# Fitting a nanobody to a HEPN domain-containing protein

The largely helical site on this HEPN domain-containing protein from Aquificota mixes lysines and acidic groups with tyrosine rings and aliphatic side chains. A binder must cover the oily surfaces without stranding charges away from water or a partner.

Target sequence: MSKGFLKTAEQLYELGKKSRGEKSEFAFRSAISRAYYGVLWYIRDFYKLRESEDLHKIVLKQIDKKHGLLVKKLFLELKYARVDADYKKKNLKDIKLIDKNTAGYYIKLANALIKYIERGL

Starting nanobody: EVQLVESGGGLVQPGGSLRLSCAASGFDFGDYAMSWVRQAPGKGLEWVSYITPLSILINYADSVKGRFTISRDNSKNTLYLQMNSLRAEDTASYYCARNDFDDGSLDVWGQGTLVTVSS

The two are predicted to dock like this:
């Protein structure tokens, strides 16, 4: 499941690069969102955590308990990038500015996080 | 106690510059996204800028893009707003605010610092 979300994130990233204007931005925002949830669900499955409406907090607590500061900071960075990508929570117009380089960074960050979790960092 | 304290406001002429600071205490500053918000006299709140914990994603309101720069120093628990090419319409109280982990809503606010842009 988590690997499928990361693959979808990569496909959306490629779509963003081949698109223009609003379609491109929505594709990049969607890529960040899929990358975050790919990581979230990977960690849930890796530690066999139960489903909950508080899964984001449960995962953060597990990272804080089991991993070093770098992994925690990267997870938080990706989480808040997803928050920005989900523009409806800001309730503001003209929330645009996720470009190719930013989306690409977060795709790489998501893949790195999974490797760090697997290695016990 | 969770606290945000803004400073650096004042009177400045059009075209001038100011740098606002926001000192954070009582929480792990480096774990949170942060925002600047402003309120012009008699007007509603306007979201000015947003920065992620590692400063990789930064966003601005169209009204300030190219003139304002948000930054942070997590080692000093401090958020900054560099304001250049100030205009009369930038006159407002400026607030530092913390973005909540769950949904990004602004859950902790400072008291504000007044910026007046006037001849």
């Amino acid at each position: 499941m988590s690997k499928g979300f990361l693959k979808t994130a990569e496909q959306l990233y490629e779509l963003g690069k081949k698109s223009r204007g609003e379609k491109s931005e929505f594709a990049f925002r969607s890529a960040i969102s899929r990358a975050y949830y790919g990581v979230l669900w990977y960690i849930r499955d890796f530690y066999k955590l139960r489903e909950s409406e508080d899964l984001h907090k449960i995962v953060l607590k597990q990272i804080d308990k089991k991993h070093g500061l770098l992994v925690k900071k990267l997870f938080l960075e990706l989480k808040y990038a997803r928050v920005d990508a989900d523009y409806k929570k800001k309730n503001l117009k003209d929330i645009k500015l996720i470009d190719k380089n930013t989306a690409g960074y977060y795709i790489k960050l998501a893949n790195a996080l999974i490797k760090y979790i697997e290695r016990g960092l | 106690e969770v606290q945000l304290v803004e400073s650096g406001g004042g009177l400045v002429q059009p075209g001038g510059s100011l740098r606002l600071s926001c000192a954070a205490s009582g929480f792990d500053f480096g774990d949170y996204a942060m925002s600047w918000v402003r309120q012009a006299p008699g007007k509603g709140l306007e979201w000015v800028s947003y920065i992620t914990p590692l400063s990789i994603l930064i966003n601005y309101a169209d009204s300030v893009k190219g003139r304002f720069t948000i930054s942070r120093d997590n080692s000093k628990n401090t958020l900054y707003l560099q304001m250049n090419s100030l205009r009369a319409e930038d006159t407002a109280s400026y607030y530092c605010a913390r973005n909540d982990f769950d949904d990004g809503s602004l859950d902790v606010w400072g008291q504000g610092t007044l910026v007046t842009v006037s001849s």

All structures and effects on binding here are computed, not measured. Numbering runs sequentially along each chain, without an antibody scheme. Each variant makes replacements in the baseline, the best nanobody so far.

## L to F at position 57, D to L at position 102

Q: Binder L57 in CDR2 packs against target A81, D84 and Y106. Binder D102 in CDR3 forms a salt bridge with target K57. What follows these replacements?

A: The modelled interface deteriorates sharply, leaving no reliable pose. Crowding by the ring or loss of the salt bridge could be responsible.

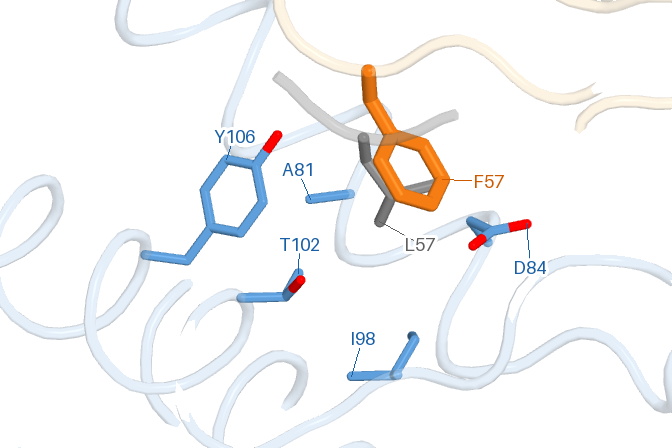
L to F at position 57 near target A81, D84 and Y106, with the old side chain gray, the new one orange and target residues blue. Each close-up shows one of several predicted models, with close polar atoms joined by dashes; a bond that most other predictions lack is treated as absent in the text.

## L to P at position 57, D to M at position 102

Q: Binder L57 also makes a backbone hydrogen bond to target Y106, as D102 does to target K79. How do proline and methionine fare?

A: They are expected to hurt badly, and no dependable pose emerges. Proline may distort CDR2, but its effect cannot be separated from methionine's.

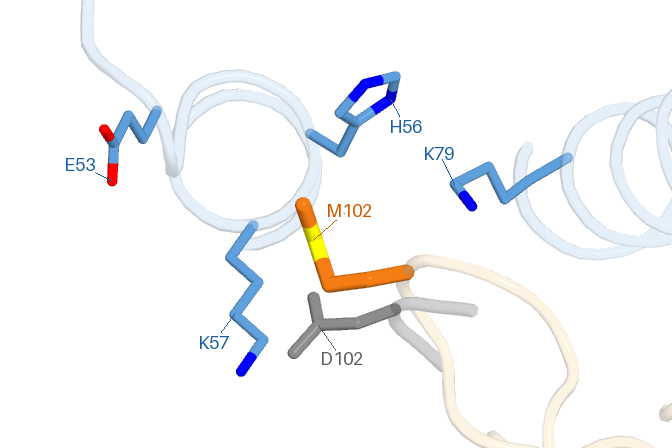
D to M at position 102 near target H56, K57 and K79.

## Y to L at position 50, D to Q at position 102

Q: Binder Y50 in CDR2 hydrogen-bonds to the target's Y80 backbone and rests on its D84, while D102 pairs with target K57. What happens without the hydroxyl and charge?

A: The modelled interface holds about level, and the baseline stays. L50 only grazes target D84, while Q102 packs on target K57 and keeps the backbone bond to K79. Neither lost polar contact seems essential.

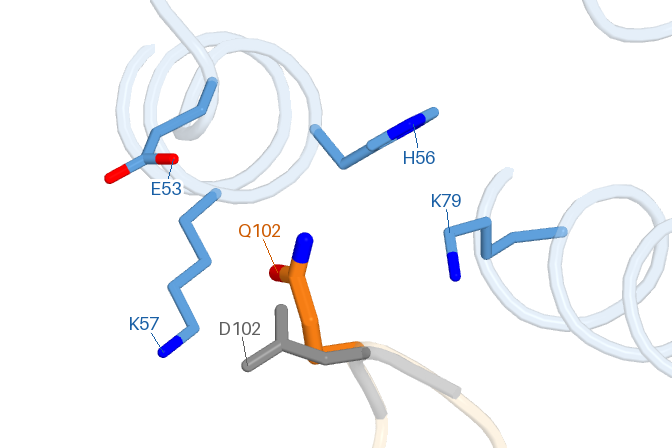
D to Q at position 102 near target H56, K57 and K79.

## N to T at position 99

Q: Binder N99 in CDR3 makes a backbone hydrogen bond with target Y80. What does threonine do?

A: The modelled interface improves, making this the baseline. T99 keeps the bond and adds packing on Y80, probably because its methyl-bearing branch suits the ring. Binder D102 loses its backbone bond to target K79.

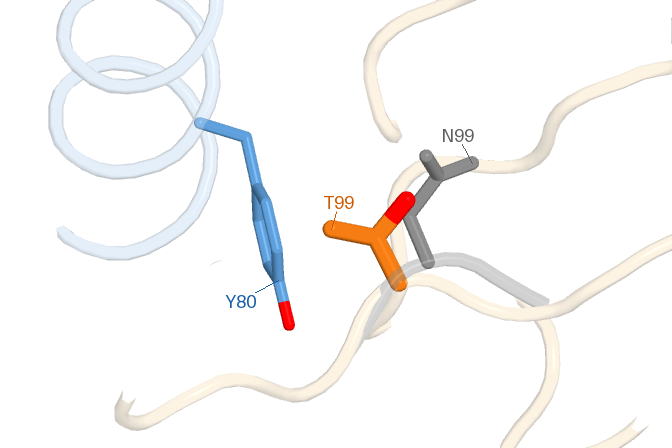
N to T at position 99 beside target Y80.

## G to H at position 104

Q: Binder G104 in CDR3 just brushes target V83. What comes of adding a ring?

A: Predicted binding hardly moves, so glycine stays. H104 packs against target V83 and Y87, but the extra contact brings no evident gain.

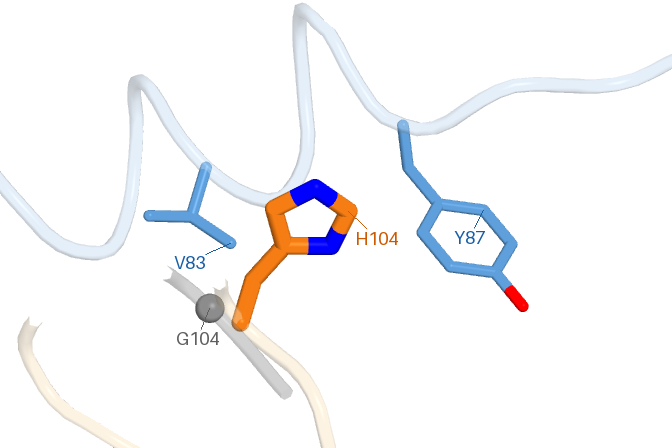
G to H at position 104 beside target V83 and Y87.

## F to W at position 101

Q: Binder F101 in CDR3 lies against target H56, K57, L60, F75, L76, K79 and Y80. How does tryptophan compare?

A: It is expected to hurt greatly and is dropped. W101 keeps most of those neighbours but loses F75 and L76. The larger ring may not settle into this space.

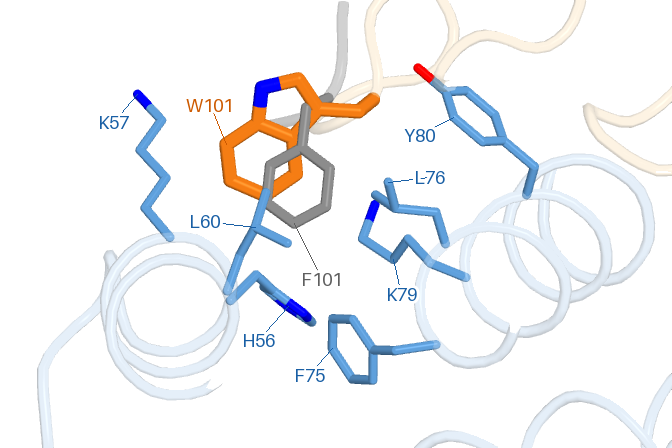
F to W at position 101 among target H56, L60, F75, L76 and Y80.

## D to E at position 31, F to G at position 101

Q: Binder D31 in CDR1 pairs with target K72 and K73 and touches L76, while F101 sits between target H56, L60 and Y80. What if the acid lengthens and the ring goes?

A: The modelled interface improves, and both replacements enter the baseline. E31 keeps target K72 and L76. G101 makes backbone bonds with target Y80 and R82, and binder D102 gains a salt bridge to target K79 and a backbone bond to R82. Glycine may let CDR3 settle differently, though this variant alone cannot assign credit.

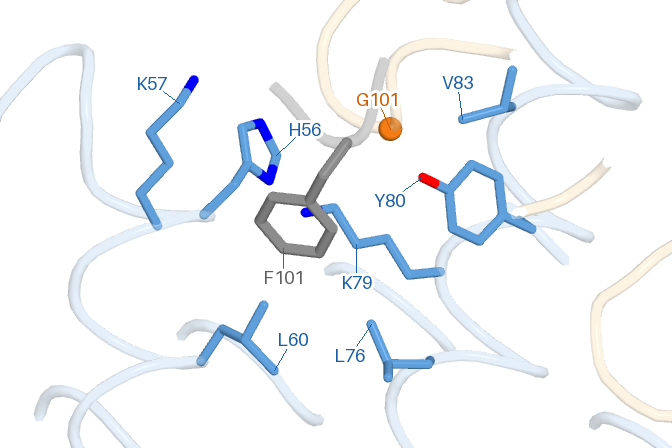
F to G at position 101 near target H56, K79, Y80 and V83.

## I to A at position 56, N to W at position 59

Q: In CDR2, binder I56 packs on target E77, Y105 and Y106, while N59 hydrogen-bonds to target D84 and touches I95 and K96. What if one shrinks and the other grows?

A: The modelled interface deteriorates severely, with no trustworthy pose. Alanine could leave a gap, and tryptophan could crowd the site or miss the polar partner.

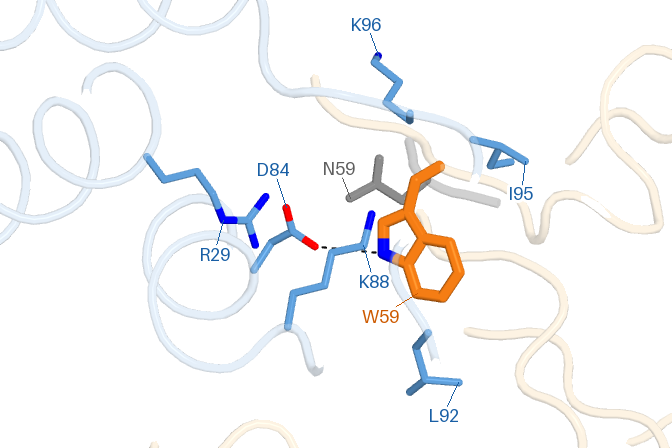
N to W at position 59 near target D84, I95 and K96.

## A to D at position 33, L to I at position 57

Q: Binder A33 in CDR1 rests on target Y80, and L57 on target A81, D84 and Y106. How do an acid and a leucine isomer fare?

A: A large loss is predicted, and the pose becomes uncertain. Burying charge against Y80 may be costly, as may moving the branch point at position 57.

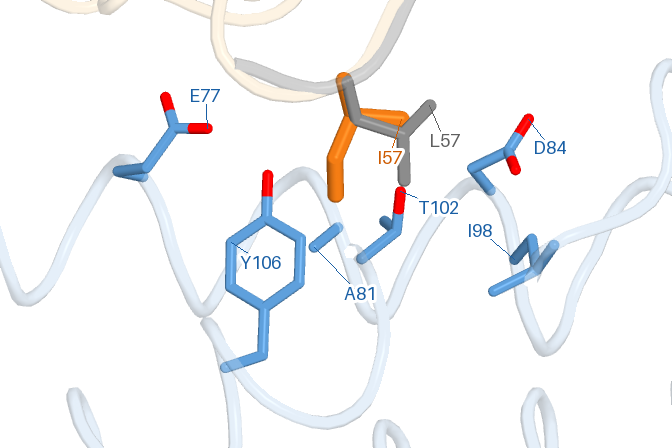
L to I at position 57, laid onto the baseline's pose, near target A81, D84 and Y106.

## E to D at position 31

Q: Binder E31 pairs with target K72 and touches L76. Does the acid's length matter?

A: The modelled interface is essentially unchanged, so E31 stays. Aspartate makes the same contacts, which points to G101 as the source of the earlier joint gain.

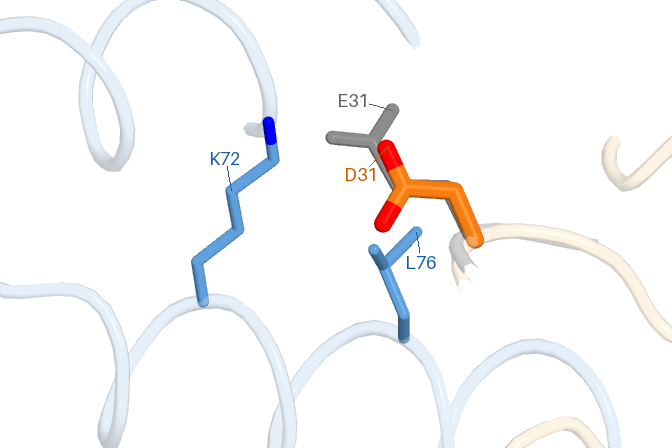
E to D at position 31 beside target K72 and L76.

## Y to F at position 32, L to D at position 57

Q: Binder Y32 in CDR1 skims target Y80, while L57 nestles against target A81, D84 and Y106. What do these replacements bring?

A: They are expected to hurt severely, and no convincing pose remains. Aspartate is the likelier cause, since it puts negative charge near target D84, but it is not tested alone.

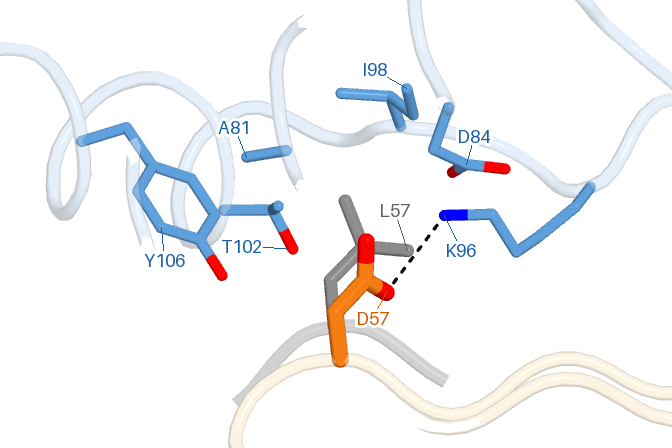
L to D at position 57 near target A81, D84 and Y106.

## L to I at position 54, G to N at position 104

Q: Binder L54 in CDR2 meets target E77 through packing and a backbone bond, while G104 grazes target V83. What is the combined effect?

A: The modelled interface deteriorates, so neither is kept. I54 preserves the E77 contacts, and N104 reaches target V83, Y87 and K89. Binder D102 loses its backbone bond to target R82, perhaps reflecting a CDR3 shift, though either replacement could be responsible.

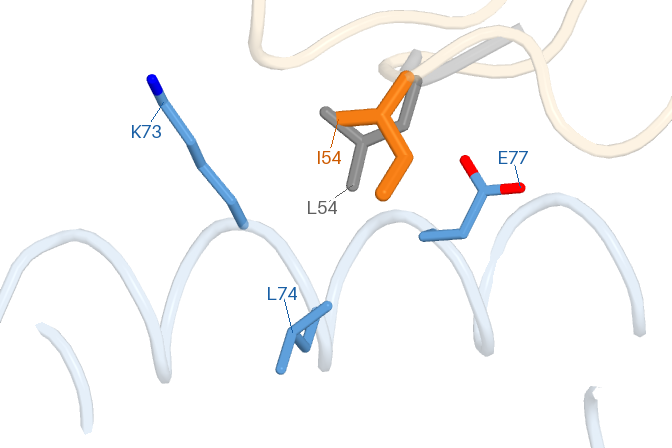
L to I at position 54 near target K73, L74 and E77.

## E to D at position 31, L to K at position 57

Q: Binder E31 pairs with target K72, and L57 packs on target A81, D84 and Y106. How do a shorter acid and a positive charge perform?

A: The pair is expected to hurt and is set aside. Binder D31 pairs with target K72 and K73. The new lysine forms a salt bridge with target D84 but loses leucine's packing, and binder I56 leaves target Y106. Since D31 alone is neutral, the lost packing probably outweighs the charge pair.

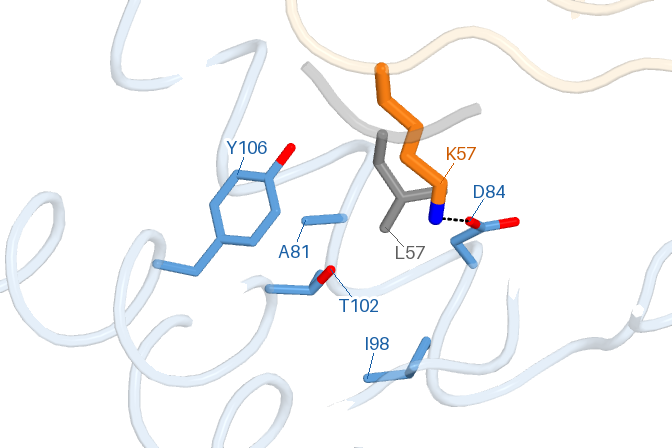
L to K at position 57 near target A81, D84 and Y106.

## P to Y at position 53, D to T at position 103

Q: Binder P53 in CDR2 sits against target E77 and Y80, while D103 in CDR3 lightly touches target Y87. What changes with tyrosine and threonine?

A: The modelled interface deteriorates steeply. Y53 packs on target K73 and L76 instead, and binder I56 loses target Y106. T103 still only brushes Y87, so a displaced CDR2 is the likelier explanation.

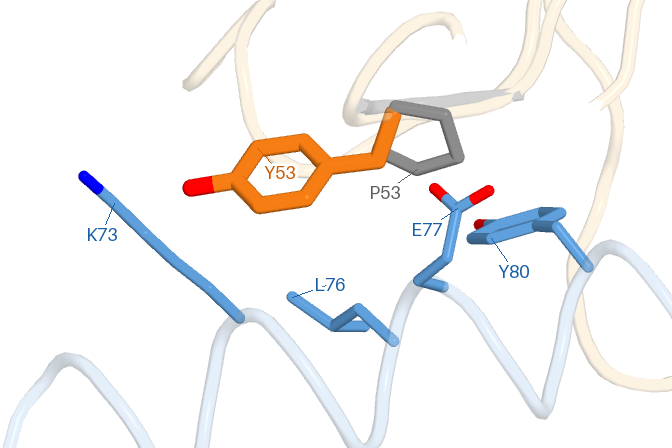
P to Y at position 53 near target K73, L76, E77 and Y80.

## G to D at position 30, D to T at position 100

Q: Binder G30 in CDR1 has no steady partner, and D100 in CDR3 grazes target Y80 and V83. What if one gains a charge and the other loses one?

A: This is expected to help and becomes the baseline. D30 forms a salt bridge with target K73, T100 skims Y80, and binder D103 packs on target Y87. Binder G101 loses its backbone bonds, and D102 its bridge to target K57. The new charge pair may contribute, as may removing an acid beside Y80.

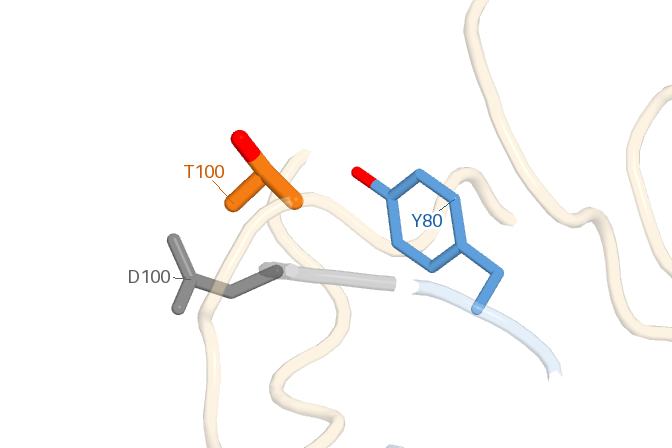
D to T at position 100 beside target Y80.

## E to D at position 31, G to E at position 101

Q: Binder E31 pairs with target K72, while G101 now only brushes target V83. What do these acids do?

A: The modelled interface deteriorates, and the baseline stands. D31 keeps its partners. E101 pairs with target K79 and packs on Y80, but binder T99 loses target Y80 and D102 loses target H56. A side chain at 101 seems to disturb its neighbours' fit.

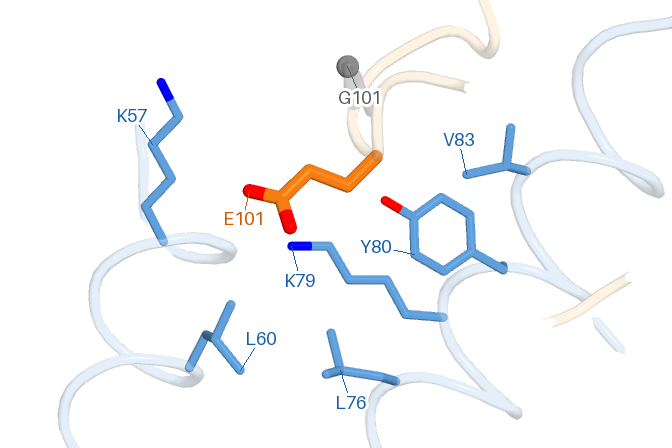
G to E at position 101 near target K79, Y80 and V83.

## P to R at position 53

Q: Binder P53 packs against target E77 and Y80. How does arginine fare beside that glutamate?

A: It is expected to hurt greatly, leaving no credible pose. Proline's compact ring and backbone restraint probably matter more than a possible charge pair.

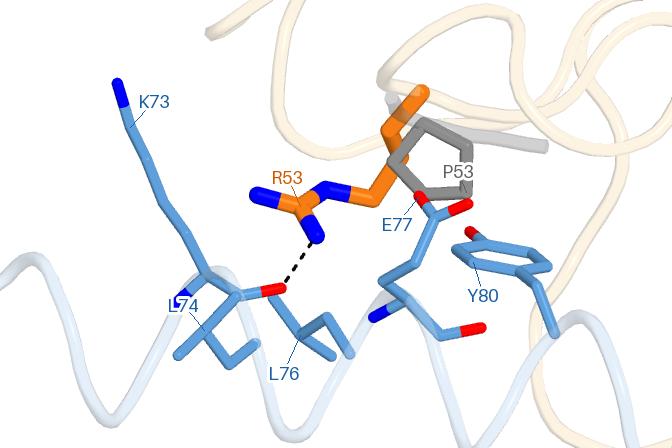
P to R at position 53 near target K73, E77 and Y80.

## P to Q at position 53, D to F at position 103

Q: Binder P53 touches target E77 and Y80, and D103 packs on target Y87. What follows with glutamine and phenylalanine?

A: The modelled interface deteriorates drastically, and the pose is unresolved. Losing proline fits the earlier results, though phenylalanine may contribute.

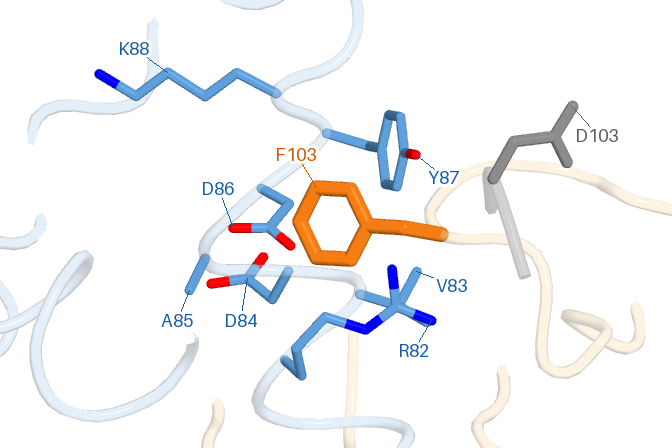
D to F at position 103, laid onto the baseline's pose, near target V83, D86 and Y87.

## The best design and what this target wants

The best design carries G to D at position 30, D to E at position 31, N to T at position 99, D to T at position 100 and F to G at position 101. Its modelled interface is confident and greatly improved over the start.

Final nanobody: EVQLVESGGGLVQPGGSLRLSCAASGFDFDEYAMSWVRQAPGKGLEWVSYITPLSILINYADSVKGRFTISRDNSKNTLYLQMNSLRAEDTASYYCARTTGDDGSLDVWGQGTLVTVSS

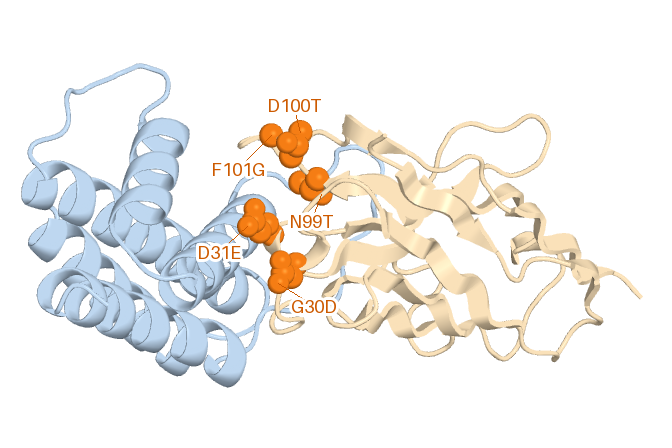
The final complex, with the target pale blue, the binder pale orange and side chains that differ from the start as orange spheres.

The predictions favor compact packing around target Y80 from binder A33, T52, P53 and T99, with I56 and L57 covering target Y106 and N59 hydrogen-bonding to target D84. They favor acids at binder positions 30 and 31 facing target K73 and K72, with either length serving at 31. In CDR3 they favor glycine at 101, while D102 pairs with target K79, although glutamine is tolerated there in an earlier baseline.

They argue against bulk or negative charge at 101 and against replacing P53 or L57, though L57 is never changed alone. Added contacts and salt bridges are not expected to help when they displace existing packing.